Shaping a nanobody against RuvC

A binder at this site on the crossover junction endodeoxyribonuclease RuvC from Spirochaetota has to handle mixed chemistry. A helix carrying charged side chains runs into a loop with exposed backbone, and beside them lie strands bearing both nonpolar and charged residues. Polar groups need partners to replace the water they lose on binding, while nonpolar ones need a close fit.

The target sequence is: MIPVLGIDPGLAHAGWGIILHDGMRSRYVAHGVIKTDSKSPMTDRLLCLYEELGRVIKEYNPVTAGIETLYFAKNVSSAMPVAEARGALILCMAKHHLTVGEYTPLQIKQAVVGTGRADKHQVQSMVALLLKLKDVPRPDHAADALAAALCHAHSGGLS

The starting nanobody is: QVQLQESGGGLVQPGGSLRLSCAASGDTSDIYLMGWYRQSPGKQRELVATINVLGVTRHVYSVKGRFTISRENAKNAWYLQMNSLKPEDTGVYYCHAKVVEEPSSWGQGTQVTVSS

The predicted pose of the binder on its target:
């Protein structure tokens, strides 16, 4: 069984999740959220994301990761902080030699629920069911990160 | 349940070397991650290094280039080679195993003291 990392990118909150996968089944290991201080400069916030994810990678030793692709929206100014955070997280994974798969929200929904029309609560409930958890993982960012990990594991990111 | 037994700790001068060993027994088939942690006096237990079932290793920055984790699949054993030891490496070293759907297993700890 191989550890697989999932990332839900964000500047204020970046979700991470770790599952085990053997080509057929996935099992829960851990999840968390990296929080950054909104009063800190962007450079410090990005460094925090980079360093904290590095600690997670060293602790759980994943070999591959799934991350949500940033979907283009009309409000570019609201998407820019997430894109910068996403860049820092991808750089961290590259530094640690992870192979990284990128997935759209539709791909994650299709992989986890079986339909791209699923809402966020359906995705999170299915994450709990697939990983045999008593409750939906909290906070929401961590549940979304586990969804990205499941998507990656079942999309042939690990054979 | 998995039982872990460390060996190889001791007293060493700065710049010296030690090799720690961890032997796992019991139901070892569900171990998916093996590691070493340490606890310095007055501090919390901290990660030192991990190795997964594919043999991929990761080390914390403070020991990178000086310490090397390795494993021996057939014997359910893993090791920490510690070179260029410094006084700040002093502490109790614990081997650690993450087990599928079970709490982690810990060894009892072995003392490493780096002192002139």
């Amino acid at each position: 069984m191989i550890p697989v990392l999932g990332i839900d990118p964000g500047l204020a909150h970046a979700g991470w999740g770790i599952i085990l996968h053997d080509g057929m089944r996935s099992r829960y290991v851990a999840h968390g959220v990296i929080k950054t201080d909104s009063k800190s400069p962007m450079t410090d916030r990005l460094l925090c994301l980079y360093e904290e994810l590095g600690r997670v990678i060293k602790e759980y030793n994943p070999v591959t990761a799934g991350i949500e692709t940033l979907y283009f929206a009309k409000n570019v100014s609201s998407a820019m902080p997430v894109a910068e955070a996403r860049g820092a997280l991808i750089l961290c994974m590259a530094k640690h030699h992870l192979t990284v798969g990128e997935y759209t929200p539709l791909q994650i929904k299709q992989a986890v629920v079986g339909t791209g029309r699923a809402d966020k609560h359906q995705v999170q409930s299915m994450v709990a069911l697939l990983l045999k958890l008593k409750d939906v993982p909290r906070p929401d960012h961590a549940a979304d990160a586990l969804a990205a990990a499941l998507c990656h594991a079942h999309s042939g990111g690990l054979s | 349940q998995v039982q872990l037994q460390e060996s190889g700790g001791g007293l060493v001068q700065p710049g010296g070397s030690l090799r720690l060993s961890c032997a796992a027994s019991g139901d070892t088939s569900d171990i998916y991650l093996m590691g070493w942690y340490r606890q310095s006096p007055g501090k919390q237990r901290e990660l030192v290094a991990t190795i997964n079932v594919l043999g991929v290793t990761r080390h914390v920055y403070s020991v990178k280039g000086r310490f090397t984790i390795s494993r021996e699949n057939a014997k359910n054993a893993w090791y920490l080679q510690m070179n260029s030891l410094k006084p700040e490496d002093t502490g109790v070293y614990y081997c650690h195993a993450k087990v599928v759907e079970e709490p982690s297993s810990w060894g009892q700890g072995t003392q490493v003291t780096v002192s002139s």

Residues are numbered sequentially along each chain, not by an antibody scheme. All structures and binding effects described here are computed, and none has been measured. Each candidate is made from the best design so far, the incumbent, and compared with it.

The first candidate carries E101G in the binder's CDR3, where glutamate packs against the target's strand residue R27 and forms a salt bridge with it. It is predicted to bind far worse. Glycine keeps no steady contact with the target, and the backbone of the binder's T50 loses its hydrogen bond to target N61. Removing the charge pair probably accounts for much of the loss.

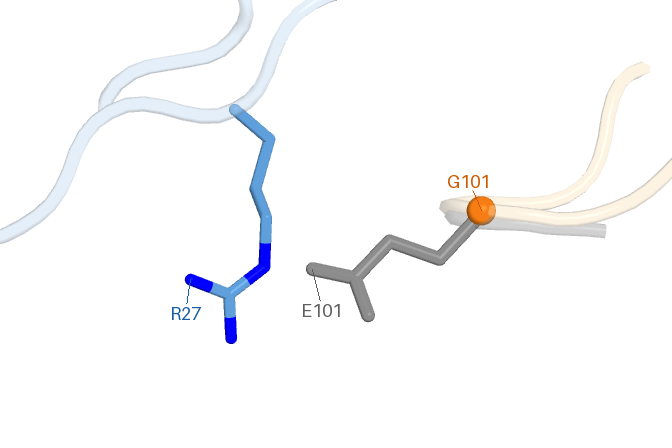
E101G near target R27, with the old side chain in gray, the new one in orange and target residues in blue. The close-ups each come from a single predicted structure, whose polar contacts are dashed; a bond that most other predictions lack is treated as absent in the text.

T50S alters a CDR2 threonine that hydrogen-bonds to the backbone of target K58 and bonds to target N61 through both backbone and side chain. This mutation is expected to hurt badly, and the model cannot place the binder with confidence. Serine retains the hydroxyl but lacks the methyl group, which may help hold that hydroxyl in position.

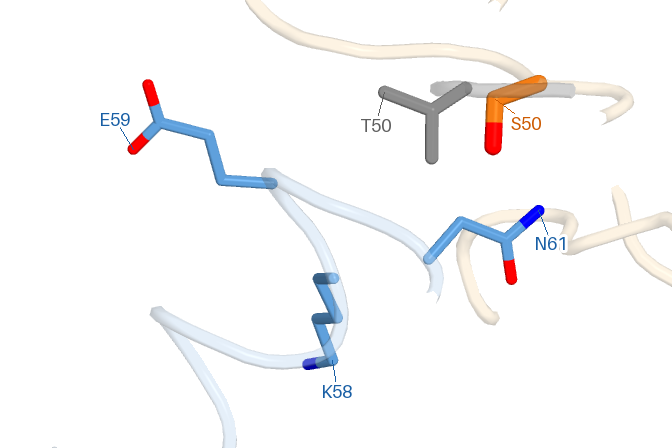
T50S with target K58, E59 and N61.

In CDR1, Y32F removes the hydroxyl from a tyrosine that rests on the target's strand residues L20 and V29. The candidate outperforms the starting design in silico and becomes the incumbent. Phenylalanine touches the same residues, so the contacts alone do not explain the gain. Plausibly, a plain aromatic ring suits this nonpolar patch better than one whose hydroxyl needs a partner.

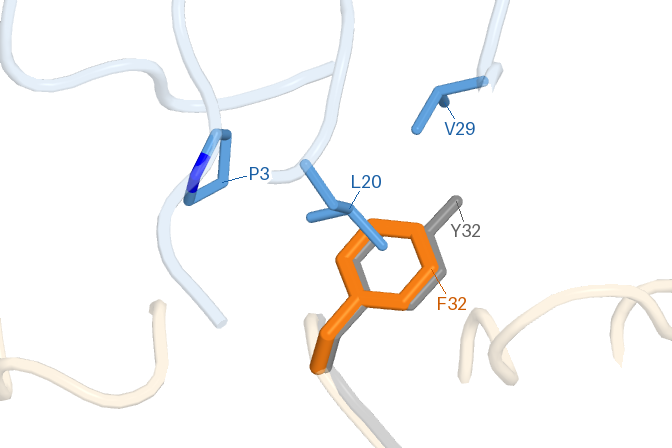
Y32F with target P3, L20 and V29.

E101G is now tested alongside the binder's F32, again removing the glutamate that pairs with target R27. Predicted binding is worse, though the drop is smaller than before. Glycine only grazes R27. Seeing a loss in both backgrounds strengthens the inference that the salt bridge is useful.

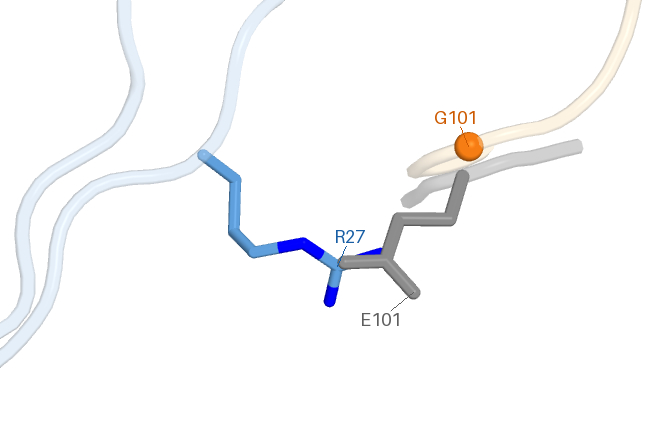
E101G in the F32 background, with target R27.

L54F enlarges a CDR2 leucine that lies against the target's I2 and V63. In silico, it underperforms the incumbent by a wide margin. Phenylalanine still touches I2 but no longer packs against V63. Both side chains are hydrophobic, so shape is the likely issue: a branched leucine can reach both partners where a flat, rigid ring apparently cannot.

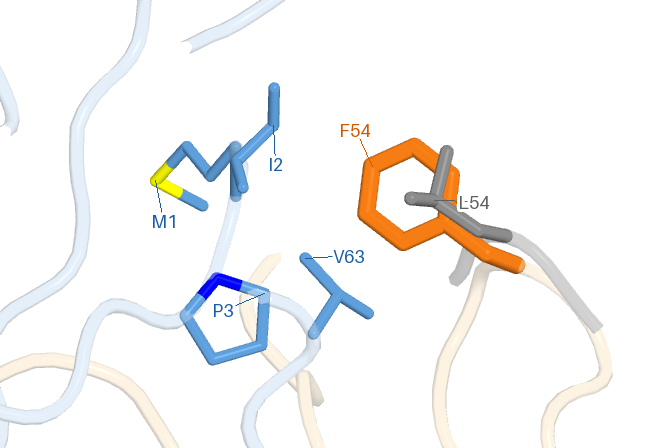
L54F with target M1, I2, P3 and V63.

Next comes N52L, at a CDR2 asparagine that packs against target N61 and hydrogen-bonds to its backbone. The candidate is predicted to bind much worse. Leucine touches target P3 and N61 but cannot supply the hydrogen bond. Nearby, the binder's L33 comes away from N61, its T50 loses the backbone bond to N61, and its L54 leaves V63. A bulkier, nonpolar side chain seems to disturb how the whole neighborhood sits.

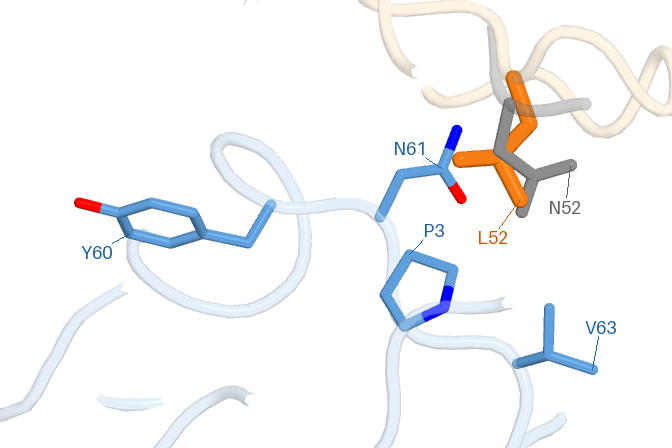
N52L with target P3, Y60, N61 and V63.

N52G removes that same side chain, which bonds to the backbone of target N61, altogether. Predicted binding is about unchanged, and the incumbent stays. Glycine hardly touches N61, while the binder's T50 loses its bonds to N61 and its L54 loses contact with V63. The contacts do not explain why this costs so little. The comparison with leucine does suggest that an ill-fitting side chain here is worse than none.

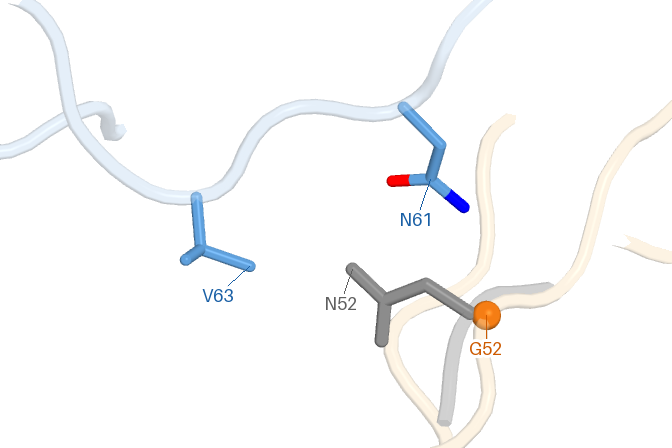
N52G with target N61 and V63.

F32D puts aspartate in place of the binder's ring that covers target L20 and V29. It is expected to hurt severely, and no reliable binding pose emerges. Aspartate is short and charged, so it would probably cover little of the patch while giving up water to face residues that cannot hydrogen-bond with it.

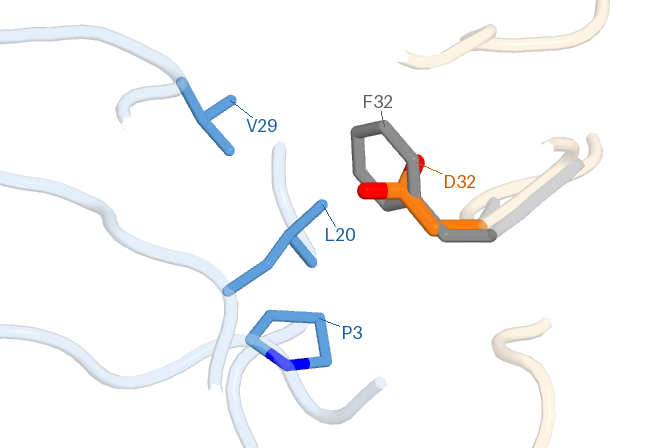
F32D laid onto the incumbent's pose, with target P3, L20 and V29.

Next door in CDR1, L33V shortens a leucine that packs against the target's Y60 and N61, where the helix gives way to the loop. This candidate is predicted to bind better and becomes the incumbent, now carrying Y32F/L33V. Valine only brushes target E59, Y60 and N61. In CDR3, the binder's K98 gains contact with E59, while its E101 stops packing against R27 but keeps the salt bridge. The smaller side chain may let the surrounding residues settle more comfortably against the helix.

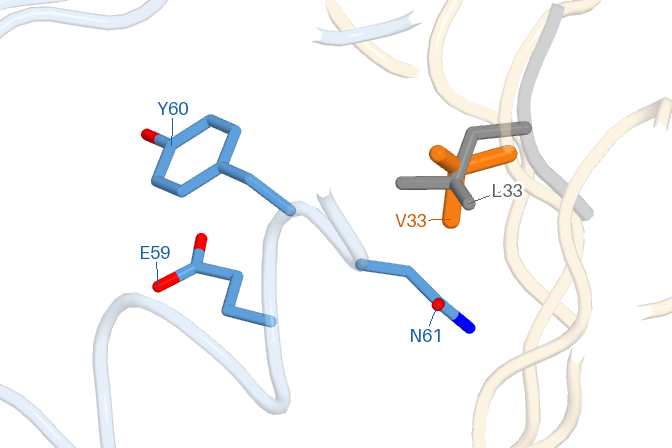
L33V with target E59, Y60 and N61.

R58Y replaces a CDR2 arginine with a long reach. It packs against target I57, K58, N61 and H96, and hydrogen-bonds to N61 and to the backbones of P62 and H96. The candidate falls far behind in silico, with no dependable pose. Arginine's flexible chain ends in a group that donates hydrogen bonds in several directions, an arrangement that tyrosine's stiff ring and hydroxyl are unlikely to reproduce.

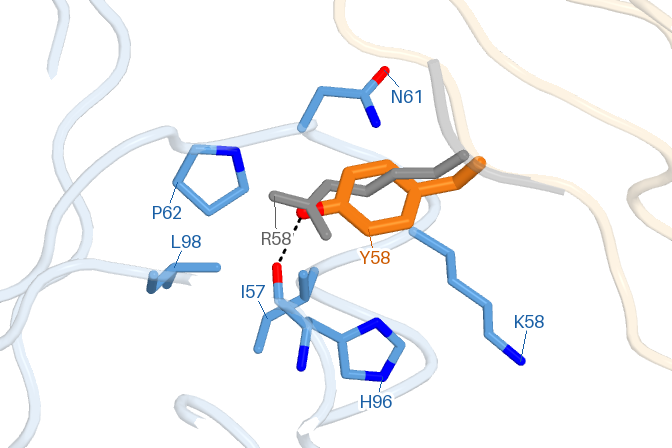
R58Y with target I57, K58, N61, P62, H96 and L98.

With F32L, the binder's aromatic contact on target L20 and V29 becomes an aliphatic one. Binding is predicted to be far worse. Leucine keeps both partners and adds target P3. The binder also gains a salt bridge from D30 to R27, and packing from V33 to Y60 and from E101 to R27. However, its T50 backbone and N52 each lose a hydrogen bond to target N61. The ring may seat the binder in a way that favors those bonds, and the added contacts evidently do not compensate.

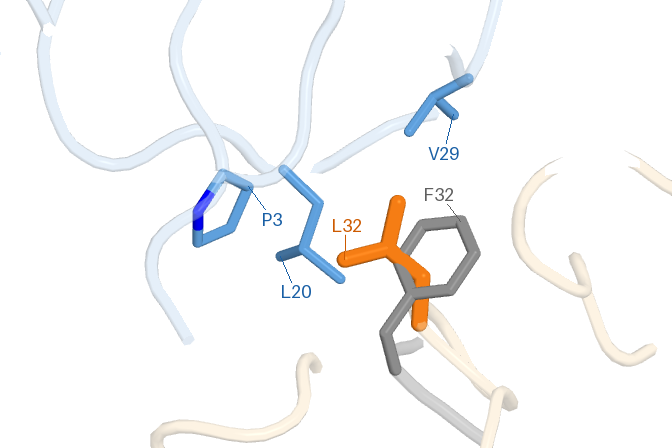
F32L with target P3, L20 and V29.

N52Q lengthens the binder's asparagine, which in this incumbent hydrogen-bonds to both the backbone and side chain of target N61. The mutation is expected to hurt greatly. Glutamine still packs against N61 but makes neither bond, and the binder's L54 again loses target V63. The amide is the same, so the extra methylene probably carries it out of position. Together with leucine and glycine, this points to a size limit.

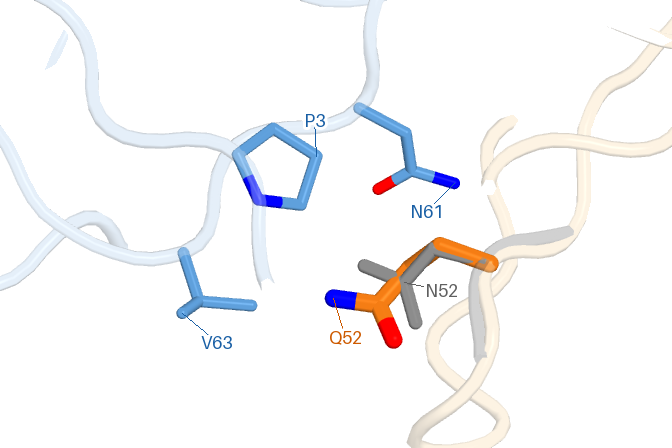
N52Q with target P3, N61 and V63.

I51W introduces a large ring at a CDR2 isoleucine that makes only glancing contact with target N61. The candidate performs about as well as the incumbent in silico and is not adopted. Tryptophan's contact with N61 is just as faint, which suggests that this side chain points largely away from the interface.

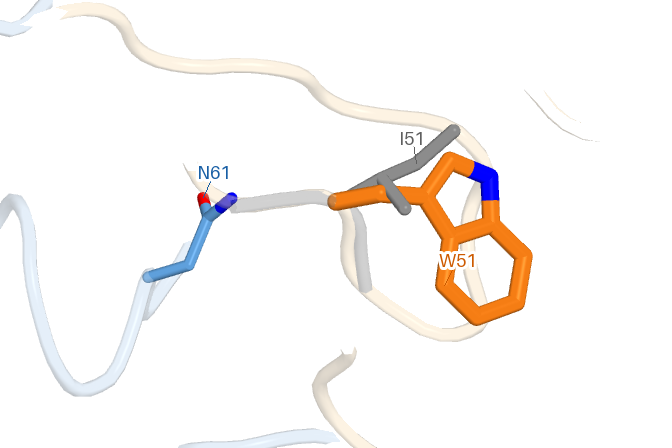
I51W with target N61.

I51P substitutes proline for the same binder isoleucine at the fringe of target N61. This one is predicted to bind far worse, and its placement on the target is uncertain. Since tryptophan is tolerated, the backbone is the likely cause. Proline restricts the chain and lacks an amide hydrogen, so it could distort the stretch that presents the binder's T50 and N52.

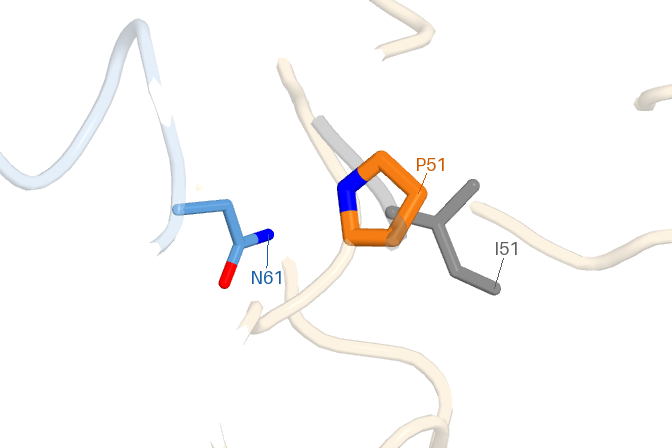
I51P laid onto the incumbent's pose, with target N61.

In CDR3, V100I adds a carbon to a valine that sits against target L20. It is expected neither to help nor to hurt, so valine is kept. Isoleucine touches the same residue, and the binder's E101 regains its packing against R27. Either branched, nonpolar side chain appears adequate here.

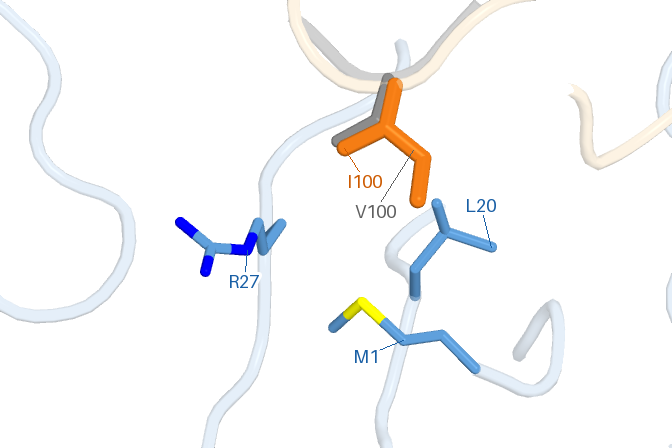
V100I with target M1, L20 and R27.

T50N offers an amide in place of the binder's threonine, which now packs against target E59 as well as bonding to N61 and the K58 backbone. The candidate underperforms in silico. Asparagine keeps side-chain bonds to both partners, but the E59 packing and the bond from its own backbone to N61 disappear. The binder's N52 also loses a bond to N61 and its R58 leaves target K58, although its D30 gains a salt bridge with R27. As with serine, polarity alone seems insufficient without threonine's compact, branched shape.

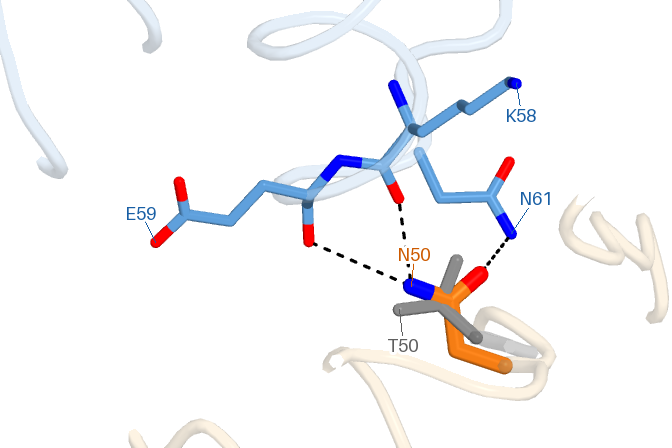
T50N with target K58, E59 and N61.

V33K places lysine at the binder's valine, which lightly touches target E59, Y60 and N61. It is predicted to bind much worse, and the model settles on no trustworthy pose. Although the acidic E59 is close by, the long, charged side chain probably finds too little room to pair with it.

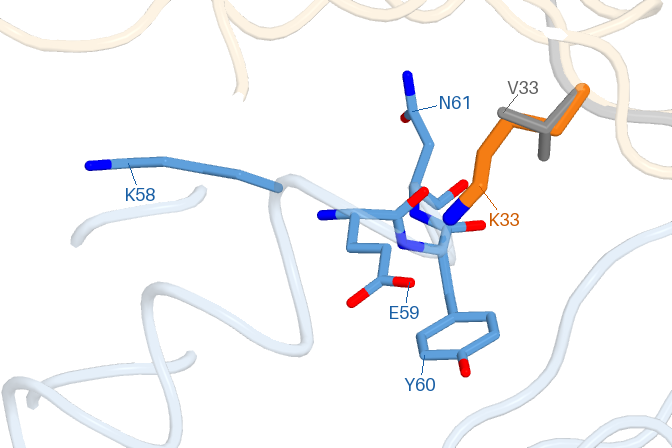
V33K laid onto the incumbent's pose, with target K58, E59, Y60 and N61.

V33F puts an aromatic ring at that same light contact with target E59, Y60 and N61. It too is expected to hurt badly, again leaving the pose uncertain. Phenylalanine is uncharged, so bulk is the simplest explanation it shares with lysine. That also fits the predicted advantage of valine over leucine.

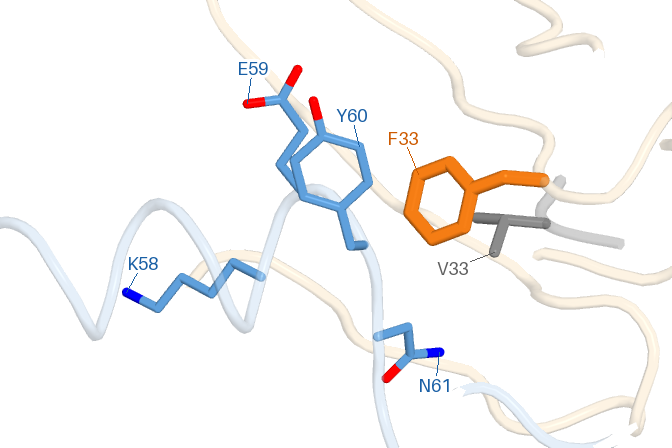
V33F with target K58, E59, Y60 and N61.

The best design overall carries Y32F/L33V. It is predicted to bind far better than the starting nanobody, and its interface is modelled with confidence.

Its sequence is: QVQLQESGGGLVQPGGSLRLSCAASGDTSDIFVMGWYRQSPGKQRELVATINVLGVTRHVYSVKGRFTISRENAKNAWYLQMNSLKPEDTGVYYCHAKVVEEPSSWGQGTQVTVSS

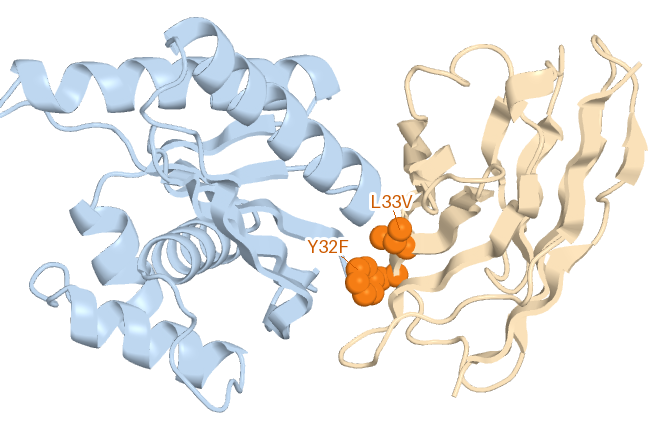
The whole final complex, with the target in pale blue, the binder in pale orange and the side chains changed by Y32F/L33V as orange spheres.

The predictions favor a binder whose CDR2 fits closely around target N61 and the neighboring backbone. That means threonine at binder position 50 and arginine at 58 to supply well-placed hydrogen bonds, and asparagine at 52, where glycine is tolerated but the larger leucine and glutamine are not. The binder's V56 adds a backbone bond to N61, its L47 touches K58, and its K98 forms a salt bridge with E59, though these positions remain untested.

On the target's nonpolar surfaces, the predictions favor phenylalanine at binder position 32 over L20 and V29, leucine at 54 across I2 and V63, and valine or isoleucine at 100 against L20. They also favor a small valine at 33 beside the helix end, and glutamate at 101 to pair with target R27. The changes they argue against are added bulk at binder positions 33, 52 and 54, loss of the ring at 32, proline at 51, and removal of the charged side chains at 58 and 101.